The starting design is a nanobody (VHH) modelled against the FKBP-type PPIase domain of trigger factor from Natranaerobius thermophilus. All structures and outcomes here are computed predictions, judged at the interface rather than measured.

Target: GDRLVIDFEGYVDGEPIEGGQAENHNIELGSNQFIPGFEEQLVGSKPGEEKEVKVTFPEDYQNEELKGKEATFNVKVKEIKKKNLL

Starting nanobody: DVQLVESGGGLVQPGGSLRLSCAASGRTSSIKVMGWFRQAPGKEREFIGAIIVALGMTYYAVSEKGRFTISRDNSKNTLYLQMNSLRPEDTAVYYCAAAKRAKGPDDEDEYDYWGQGTLVTVSS

Modelled complex:
């Protein structure tokens, strides 16, 4: 899939997750390397677009404070690099 | 301040597996991102992947094909790299790195602390 460069900040129960923000992350759509459902919500994004991405941390997640919790990520799409232009 | 010590490198047959460890010590509460890089002879250092510590969320180089898995044990401040289906092309010095900022995790210039590296040789 396409490669995106994004900024994001995560929230649980309306509060920022401490340390849960990042800048200039490269992500490949369809890689499933992020929390389940994260990448799918970025399909069709445009550069400069800001999106709200909602995910649920798996029940077996390694972070006890986050497992099973629903999070909202405010994502800014900065760049899109098309894979294989076709 | 922060010290990173890699271990687990060595000689392995093609198709084999290795698990690298990176123990962080010192003022580890300042670390926001930990990552793995590697440098093969005659090549530029290459990003493998990283983890955002507070989230436990991993991120891999676009070229990564799913043979490597990053995890972290928060209680031990230890980062792991599980490498499977190793090939001679994976021969490199593998470096652990840490950053005080979650910015550009694939950009080595954004990392503040570096380990000394551990050599992985994949040889038939």
């Amino acid at each position: 899939g396409d490669r995106l460069v994004i900024d994001f900040e995560g929230y649980v129960d309306g509060e920022p997750i401490e340390g849960g923000q990042a800048e200039n992350h490269n992500i490949e759509l369809g890689s499933n390397q992020f929390i389940p459902g994260f990448e799918e919500q970025l399909v069709g994004s445009k550069p400069g677009e800001e999106k709200e991405v909602k995910v649920t941390f798996p029940e077996d997640y390694q972070n006890e404070e986050l497992k099973g919790k629903e999070a909202t990520f405010n994502v800014k799409v900065k760049e899109i690099k098309k894979k294989n232009l076709l | 301040d922060v010290q990173l010590v890699e271990s687990g490198g060595g000689l392995v047959q093609p198709g084999g597996s290795l698990r690298l460890s990176c123990a962080a010590s010192g003022r580890t509460s300042s670390i926001k991102v930990m990552g793995w890089f590697r440098q093969a002879p005659g090549k530029e250092r290459e990003f493998i992947g990283a983890i955002i510590v507070a989230l436990g969320m991993t991120y891999y180089a676009v070229s990564e094909k799913g043979r490597f898995t990053i995890s972290r044990d928060n209680s031990k401040n230890t980062l792991y790299l599980q490498m499977n289906s190793l090939r001679p092309e994976d021969t490199a010095v593998y470096y652990c790195a840490a950053a005080k900022r979650a910015k550009g995790p694939d950009d080595e210039d954004e990392y503040d602390y570096w380990g000394q590296g551990t050599l992985v040789t994949v040889s038939s």

Numbering is sequential along each chain, not by an antibody scheme. In CDR2, L55 rests against target F8, I17, G20 and F73, with I52 beside target F8 and H25, and M57 against target F34, I35 and F73. The loop's backbone hydrogen-bonds to target Y61, Q62 and N63. CDR3 runs along a target strand, where binder A102 and G104 pair with the backbone of target E23.

## Variant 1: A54S/T58I/A102P

With A54S/T58I in CDR2 and A102P in CDR3, predicted affinity falls sharply from the start, and no reliable pose emerges. A54 had touched target G19, while T58 only grazed the target. Proline lacks a backbone NH and could upset the pairing with target E23, though its effect is not isolated.

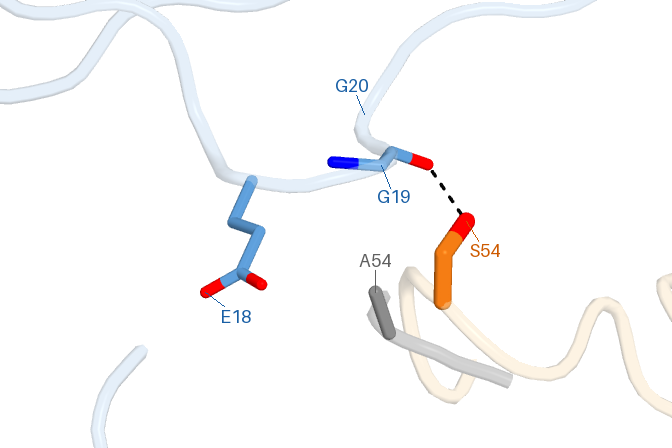
A54S is shown with the old side chain gray, the new one orange, and target E18, G19 and G20 blue. Here and below, any dashes link polar atoms that lie close in one sampled model; the description keeps to bonds found in a majority of the models.

## Variant 2: A54S/M57I/A102N

A54S/M57I/A102N lowers predicted affinity. S54 gains hydrogen bonds to the backbone of target E18 and G19, and N102 to that of target Q21. However, N102 loses the pairing with target E23, and I57 no longer reaches target F73. The new polar contacts apparently do not cover the cost.

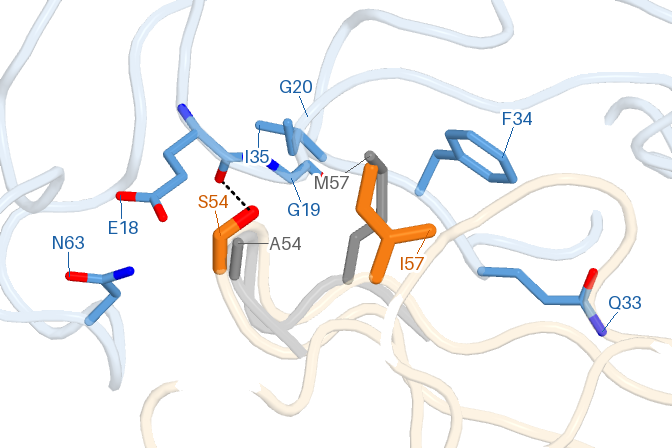
A54S/M57I is shown with target E18, G19, F34 and I35.

## Variant 3: L55F/Y59L/P105S

Predicted affinity drops steeply with L55F/Y59L/P105S, and the nanobody cannot be placed with confidence. Phenylalanine may crowd the hydrophobic site around L55, while the other replacements shrink side chains that lay against target N26 and H25.

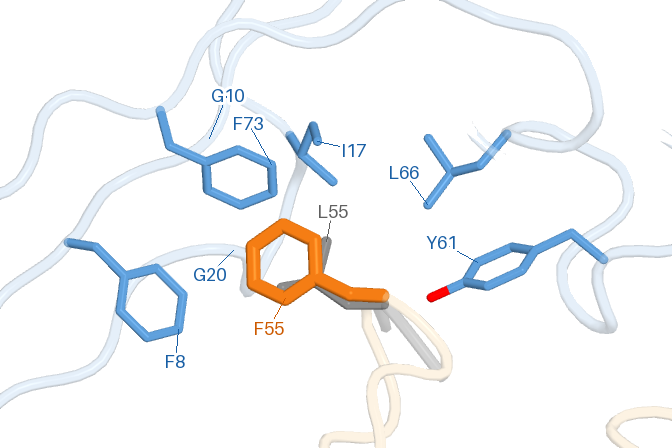
L55F is shown among target F8, I17, G20 and F73.

## Variant 4: I52V/L55F

The CDR2 pair I52V/L55F brings a large fall in predicted affinity, with no dependable pose. Both original residues touch target F8, so shortening one and enlarging the other may spoil their shared fit.

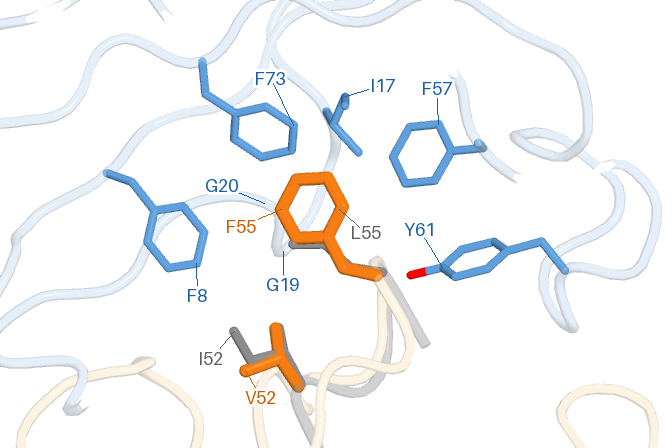
I52V/L55F is shown near target F8, I17 and F73.

## Variant 5: G56E/K103R

With G56E/K103R, predicted affinity rises. In CDR2, E56 keeps glycine's backbone hydrogen bonds and adds a side chain that lies against target Q62 and N63. In CDR3, lysine only rested on target E23, whereas arginine's broad charged tip forms a salt bridge with it. Either gain could matter, and both replacements carry forward as the current lead.

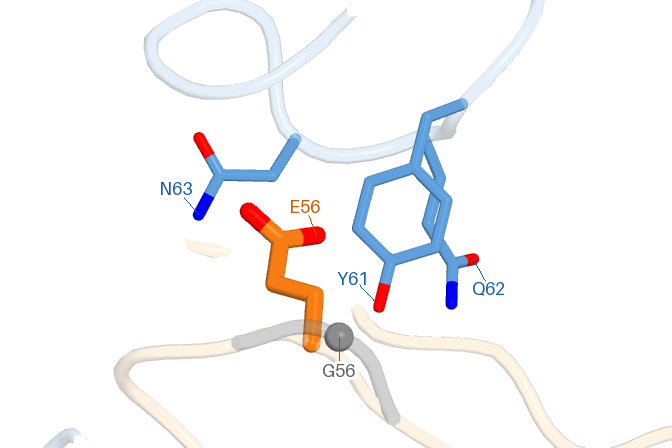
G56E is shown beside target Y61, Q62 and N63.

## Variant 6: A54S/T58I

Adding A54S/T58I to the current lead lowers predicted affinity. Serine again bonds to the backbone of target E18 and G19, and position 58 stays marginal. Meanwhile E56 loses its backbone bond to target Y61 and M57 leaves target F8, suggesting an unhelpful shift of CDR2.

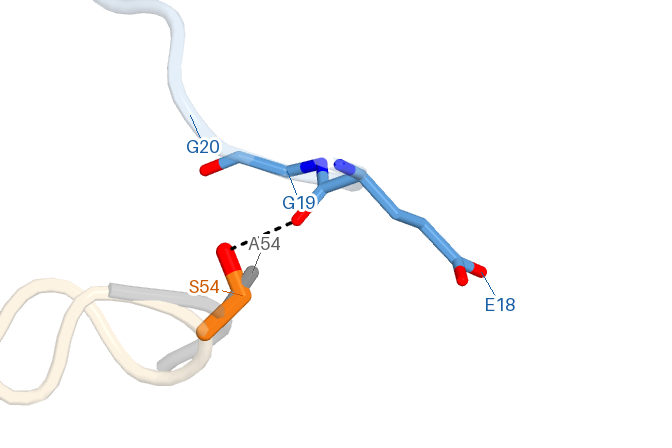
A54S is shown next to target E18, G19 and G20.

## Variant 7: K32R/G104D/P105L

K32R/G104D/P105L raises predicted affinity and becomes the current lead. In CDR1, K32 had no lasting contact, but R32 forms a salt bridge with target E18 and touches target G19. D104 keeps the backbone pairing with target E23 and adds packing and a hydrogen bond with target N24. L105 only brushes target H25, where proline had packed, so the other two replacements seem likelier contributors.

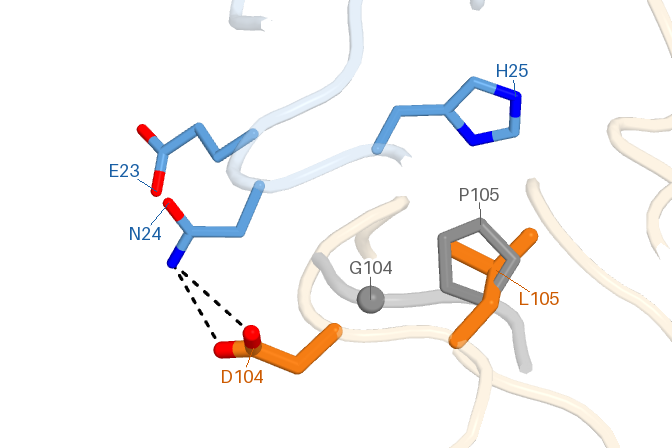
G104D/P105L is shown along target E23, N24 and H25.

## Variant 8: I52F/A102G/R103G

Under I52F/A102G/R103G, predicted affinity falls far, and the pose is uncertain. The glycines remove side chains that met target A22 and E23, salt bridge included, and may loosen CDR3. Phenylalanine adds bulk where I52 only skims the target in the current lead.

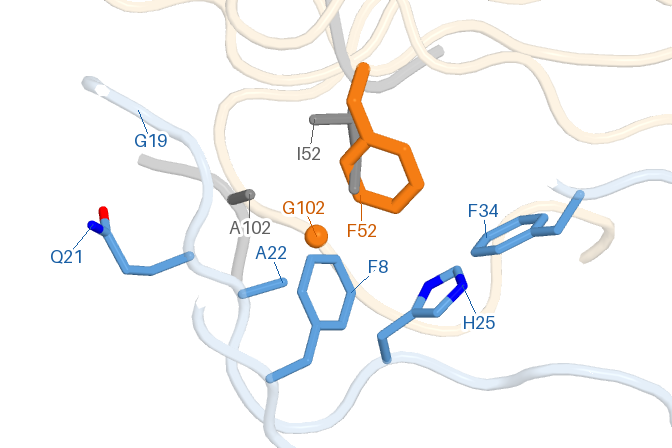
I52F/A102G is shown with target F8, A22 and H25.

## Variant 9: E56R/R103K

E56R/R103K reduces predicted affinity. R56 still engages target Q62 but gives up glutamate's contacts with target Y61 and N63. Returning to lysine at 103 removes the salt bridge with target E23, which suggests that arginine's geometry matters as well as its charge.

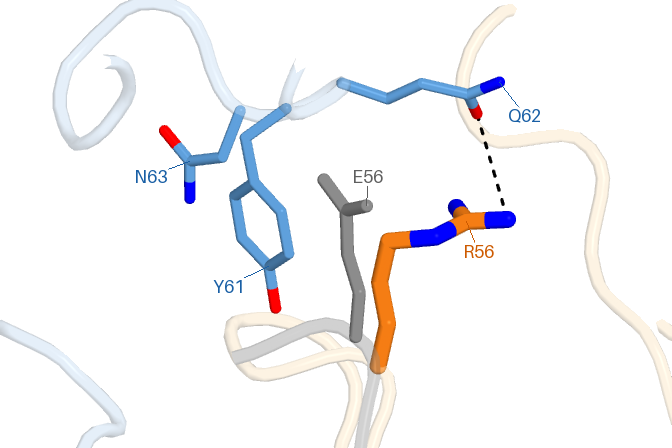
E56R is shown against target Y61, Q62 and N63.

## Variant 10: I52N/A102K

For I52N/A102K, predicted affinity is much lower, with no trustworthy pose to inspect. Asparagine brings a polar group near target F8, and lysine may be too long for the spot where alanine meets target A22.

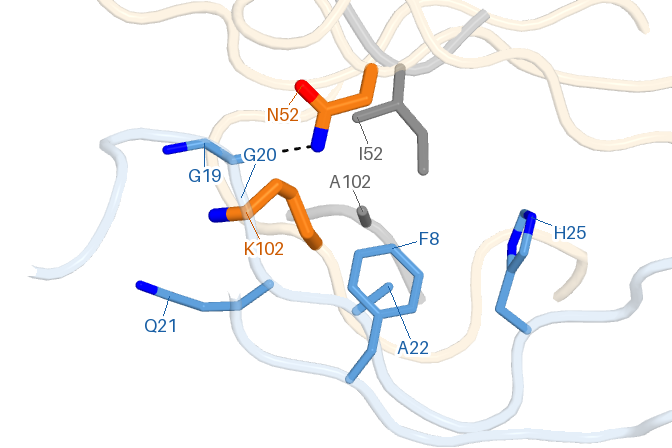
I52N/A102K is shown near target F8, A22 and H25.

## Variant 11: Y59F/D104N

Predicted affinity falls with Y59F/D104N. Without its hydroxyl, CDR2 residue 59 stays on target H25 but trades target N26 for F34. N104 keeps aspartate's contacts. Farther away, R32 loses its salt bridge with target E18, so the cost may be indirect.

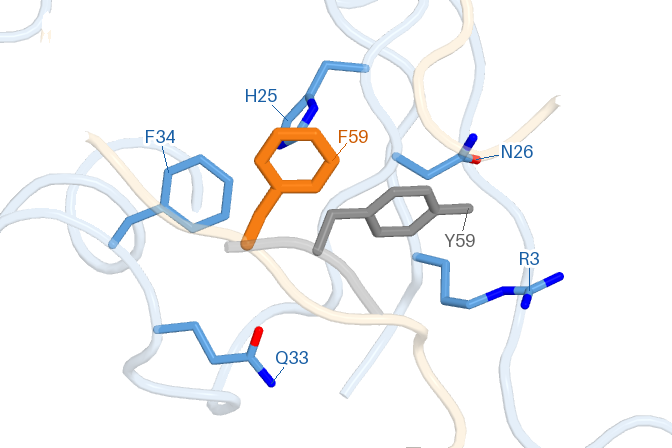
Y59F is shown with target H25, N26 and F34.

## Variant 12: L55N/M57F/A102R

L55N/M57F/A102R sends predicted affinity sharply down and leaves the pose unresolved. Asparagine is near leucine in size but polar, probably a poor match for target F8, I17 and F73. The other replacements add bulk beside target F34 and A22.

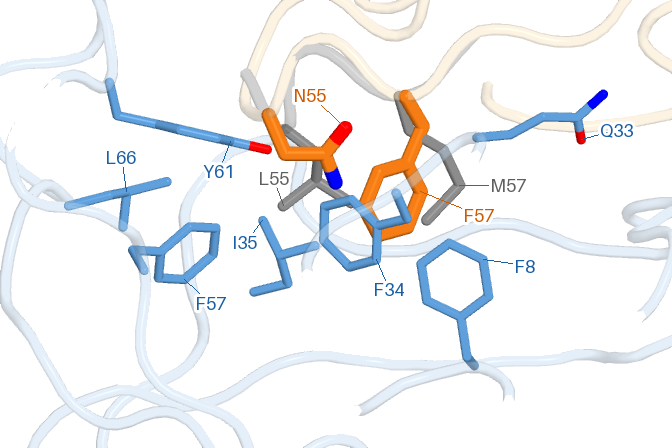
L55N/M57F is overlaid on the earlier design's pose, with target F8, F34, I35 and F57.

## Variant 13: M57L/T58I

With M57L/T58I in CDR2, predicted affinity rises, and both replacements join the current lead. The local contacts do not explain this: L57 keeps target F34 but leaves target F8 and H25, and I58 loses the backbone pairing with target Q33. Binder L55 does now reach target F57, so the loop may seat it better.

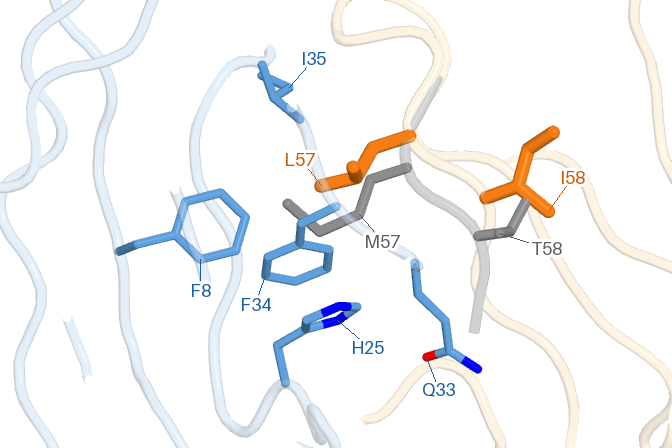
M57L/T58I is shown with target F8, H25, Q33 and F34.

## Variant 14: A54N/E56F/A102Y

A54N/E56F/A102Y cuts predicted affinity heavily, and no convincing pose is found. Larger residues replace the alanines against target G19 and A22, where room may be short. Phenylalanine also cannot make glutamate's side-chain hydrogen bonds to the backbone of target Q62 and N63.

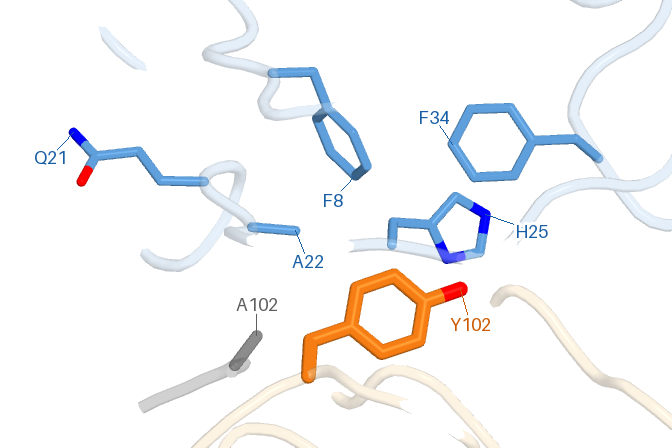
A102Y is shown near target Q21, A22 and H25.

## Variant 15: E56L/I58L

With E56L/I58L, predicted affinity declines. L56 lies against target Y61, Q62 and N63 but no longer hydrogen-bonds to their backbone, and binder L55 slips off target F57. Position 58 only grazes target Q33 either way, so the lost polar contacts are the likelier cause.

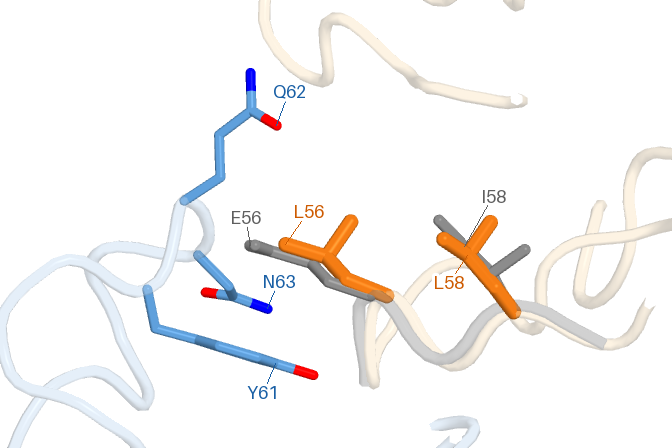
E56L/I58L is shown beside target Y61, Q62 and N63.

## Variant 16: R32L/L55F

R32L/L55F gives a steep fall in predicted affinity. L32 still touches target G19 but cannot form the salt bridge with target E18. F55 keeps leucine's contacts and adds target F34 and L66, yet neighbouring E56 loses its hydrogen bonds to the backbone of target Q62 and N63. The ring may gain its packing by displacing the loop.

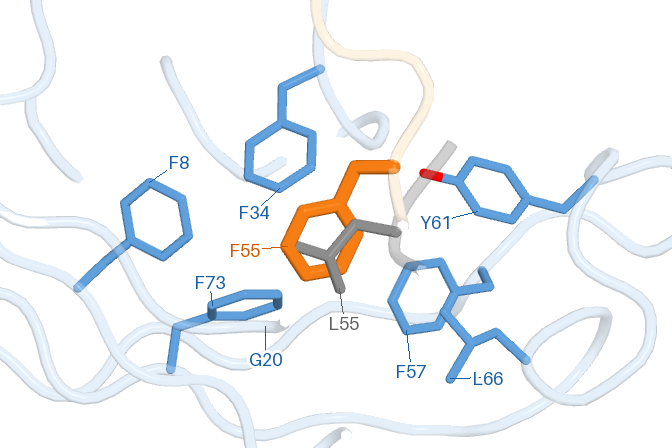
L55F is shown among target F8, F34, F57, L66 and F73.

## Variant 17: L55E/R103Y

With L55E/R103Y, predicted affinity plunges and the placement becomes unreliable. Glutamate would put a charge among hydrophobic target side chains, which is usually costly. Tyrosine cannot replace arginine's salt bridge with target E23.

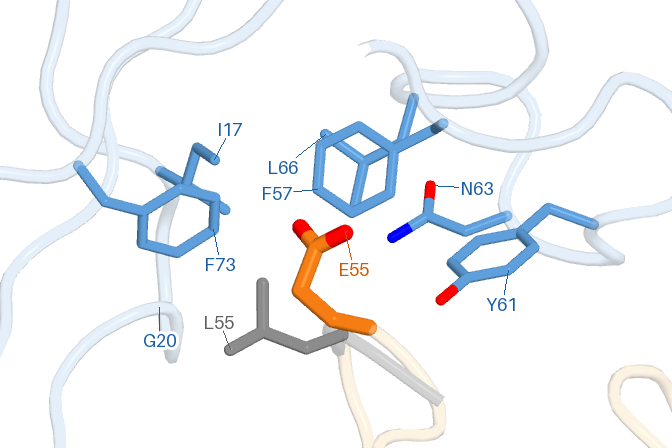
L55E is overlaid on the earlier design's pose, with target I17, F57 and F73.

## Variant 18: R103G/D104S

The CDR3 pair R103G/D104S lowers predicted affinity greatly. Both new residues merely skim the target strand, losing the salt bridge and backbone pairing with target E23 and the hydrogen bond to target N24. Binder L55 also leaves target F57 and F73, suggesting that CDR3 helps hold CDR2 in place.

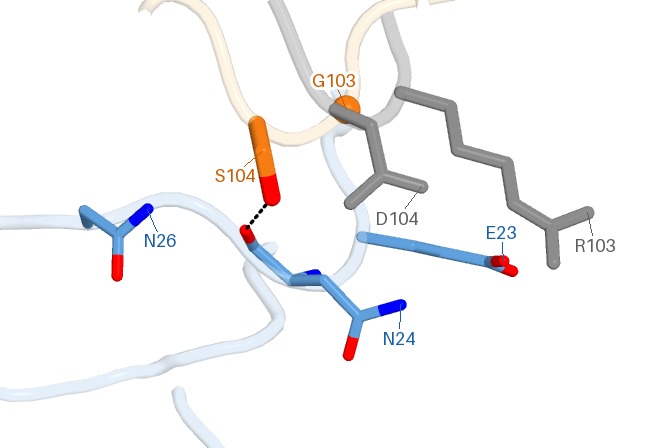
R103G/D104S is shown along target E23, N24 and N26.

## Variant 19: R32L/E56D

Predicted affinity goes down with R32L/E56D. The salt bridge with target E18 is lost again. Aspartate keeps the charge at 56 and still bonds to the target loop, but its shorter side chain no longer bonds to the backbone of target Q62 and N63. Binder framework residues R72 and N74 also lose their hydrogen bonds to target Q62.

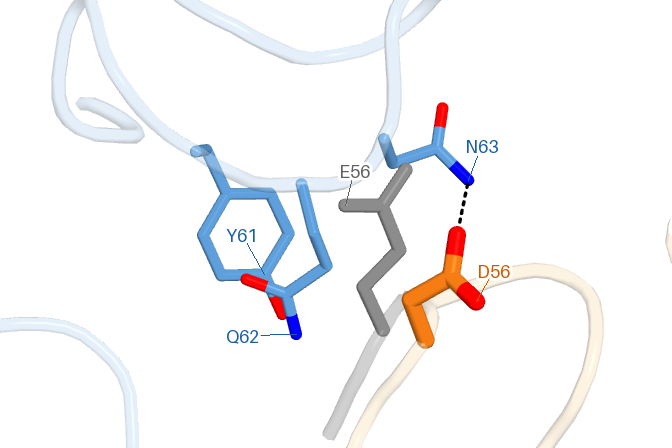
E56D is shown with target Y61, Q62 and N63.

## The final design

The best design is variant 13, which carries K32R/G56E/M57L/T58I/K103R/G104D/P105L relative to the start. Its predicted affinity is far higher than the starting design's, and its interface is modelled with confidence.

Final nanobody: DVQLVESGGGLVQPGGSLRLSCAASGRTSSIRVMGWFRQAPGKEREFIGAIIVALELIYYAVSEKGRFTISRDNSKNTLYLQMNSLRPEDTAVYYCAAAKRARDLDDEDEYDYWGQGTLVTVSS

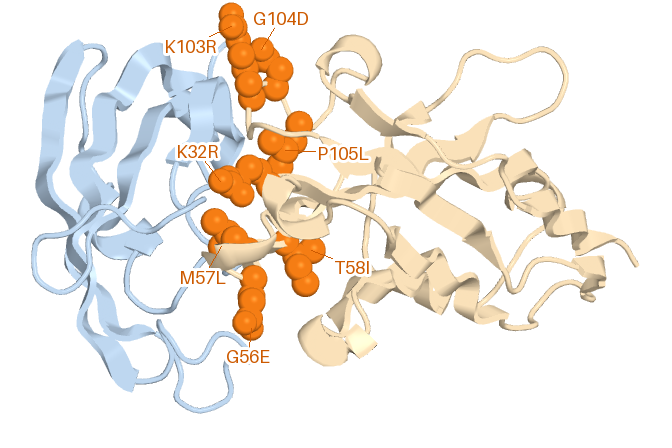
The final complex is shown with the target pale blue, the binder pale orange, and side chains that differ from the start as orange spheres.

## What this target wants

The predictions favor a hydrophobic centre with polar contacts around it. At the centre, binder L55 sits among target F8, I17, F57 and F73, with L57 nearby on target F34. Around it, arginines at 32 and 103 pair with target E18 and E23, glutamate at 56 reaches the backbone of target Q62 and N63, and aspartate at 104 bonds to target N24. Tyrosine at 59 lies on target H25 and N26. Alanines at 54 and 102 fit against target G19 and A22, and CDR3 keeps its backbone paired with target E23.

The predictions disfavor aromatic, polar or charged residues at 55, replacing I52 or either alanine, and giving up either salt bridge. Because the replacements came in groups, these preferences are inferences. Extra contacts at one position are a poor guide when they come with the loss of existing ones nearby.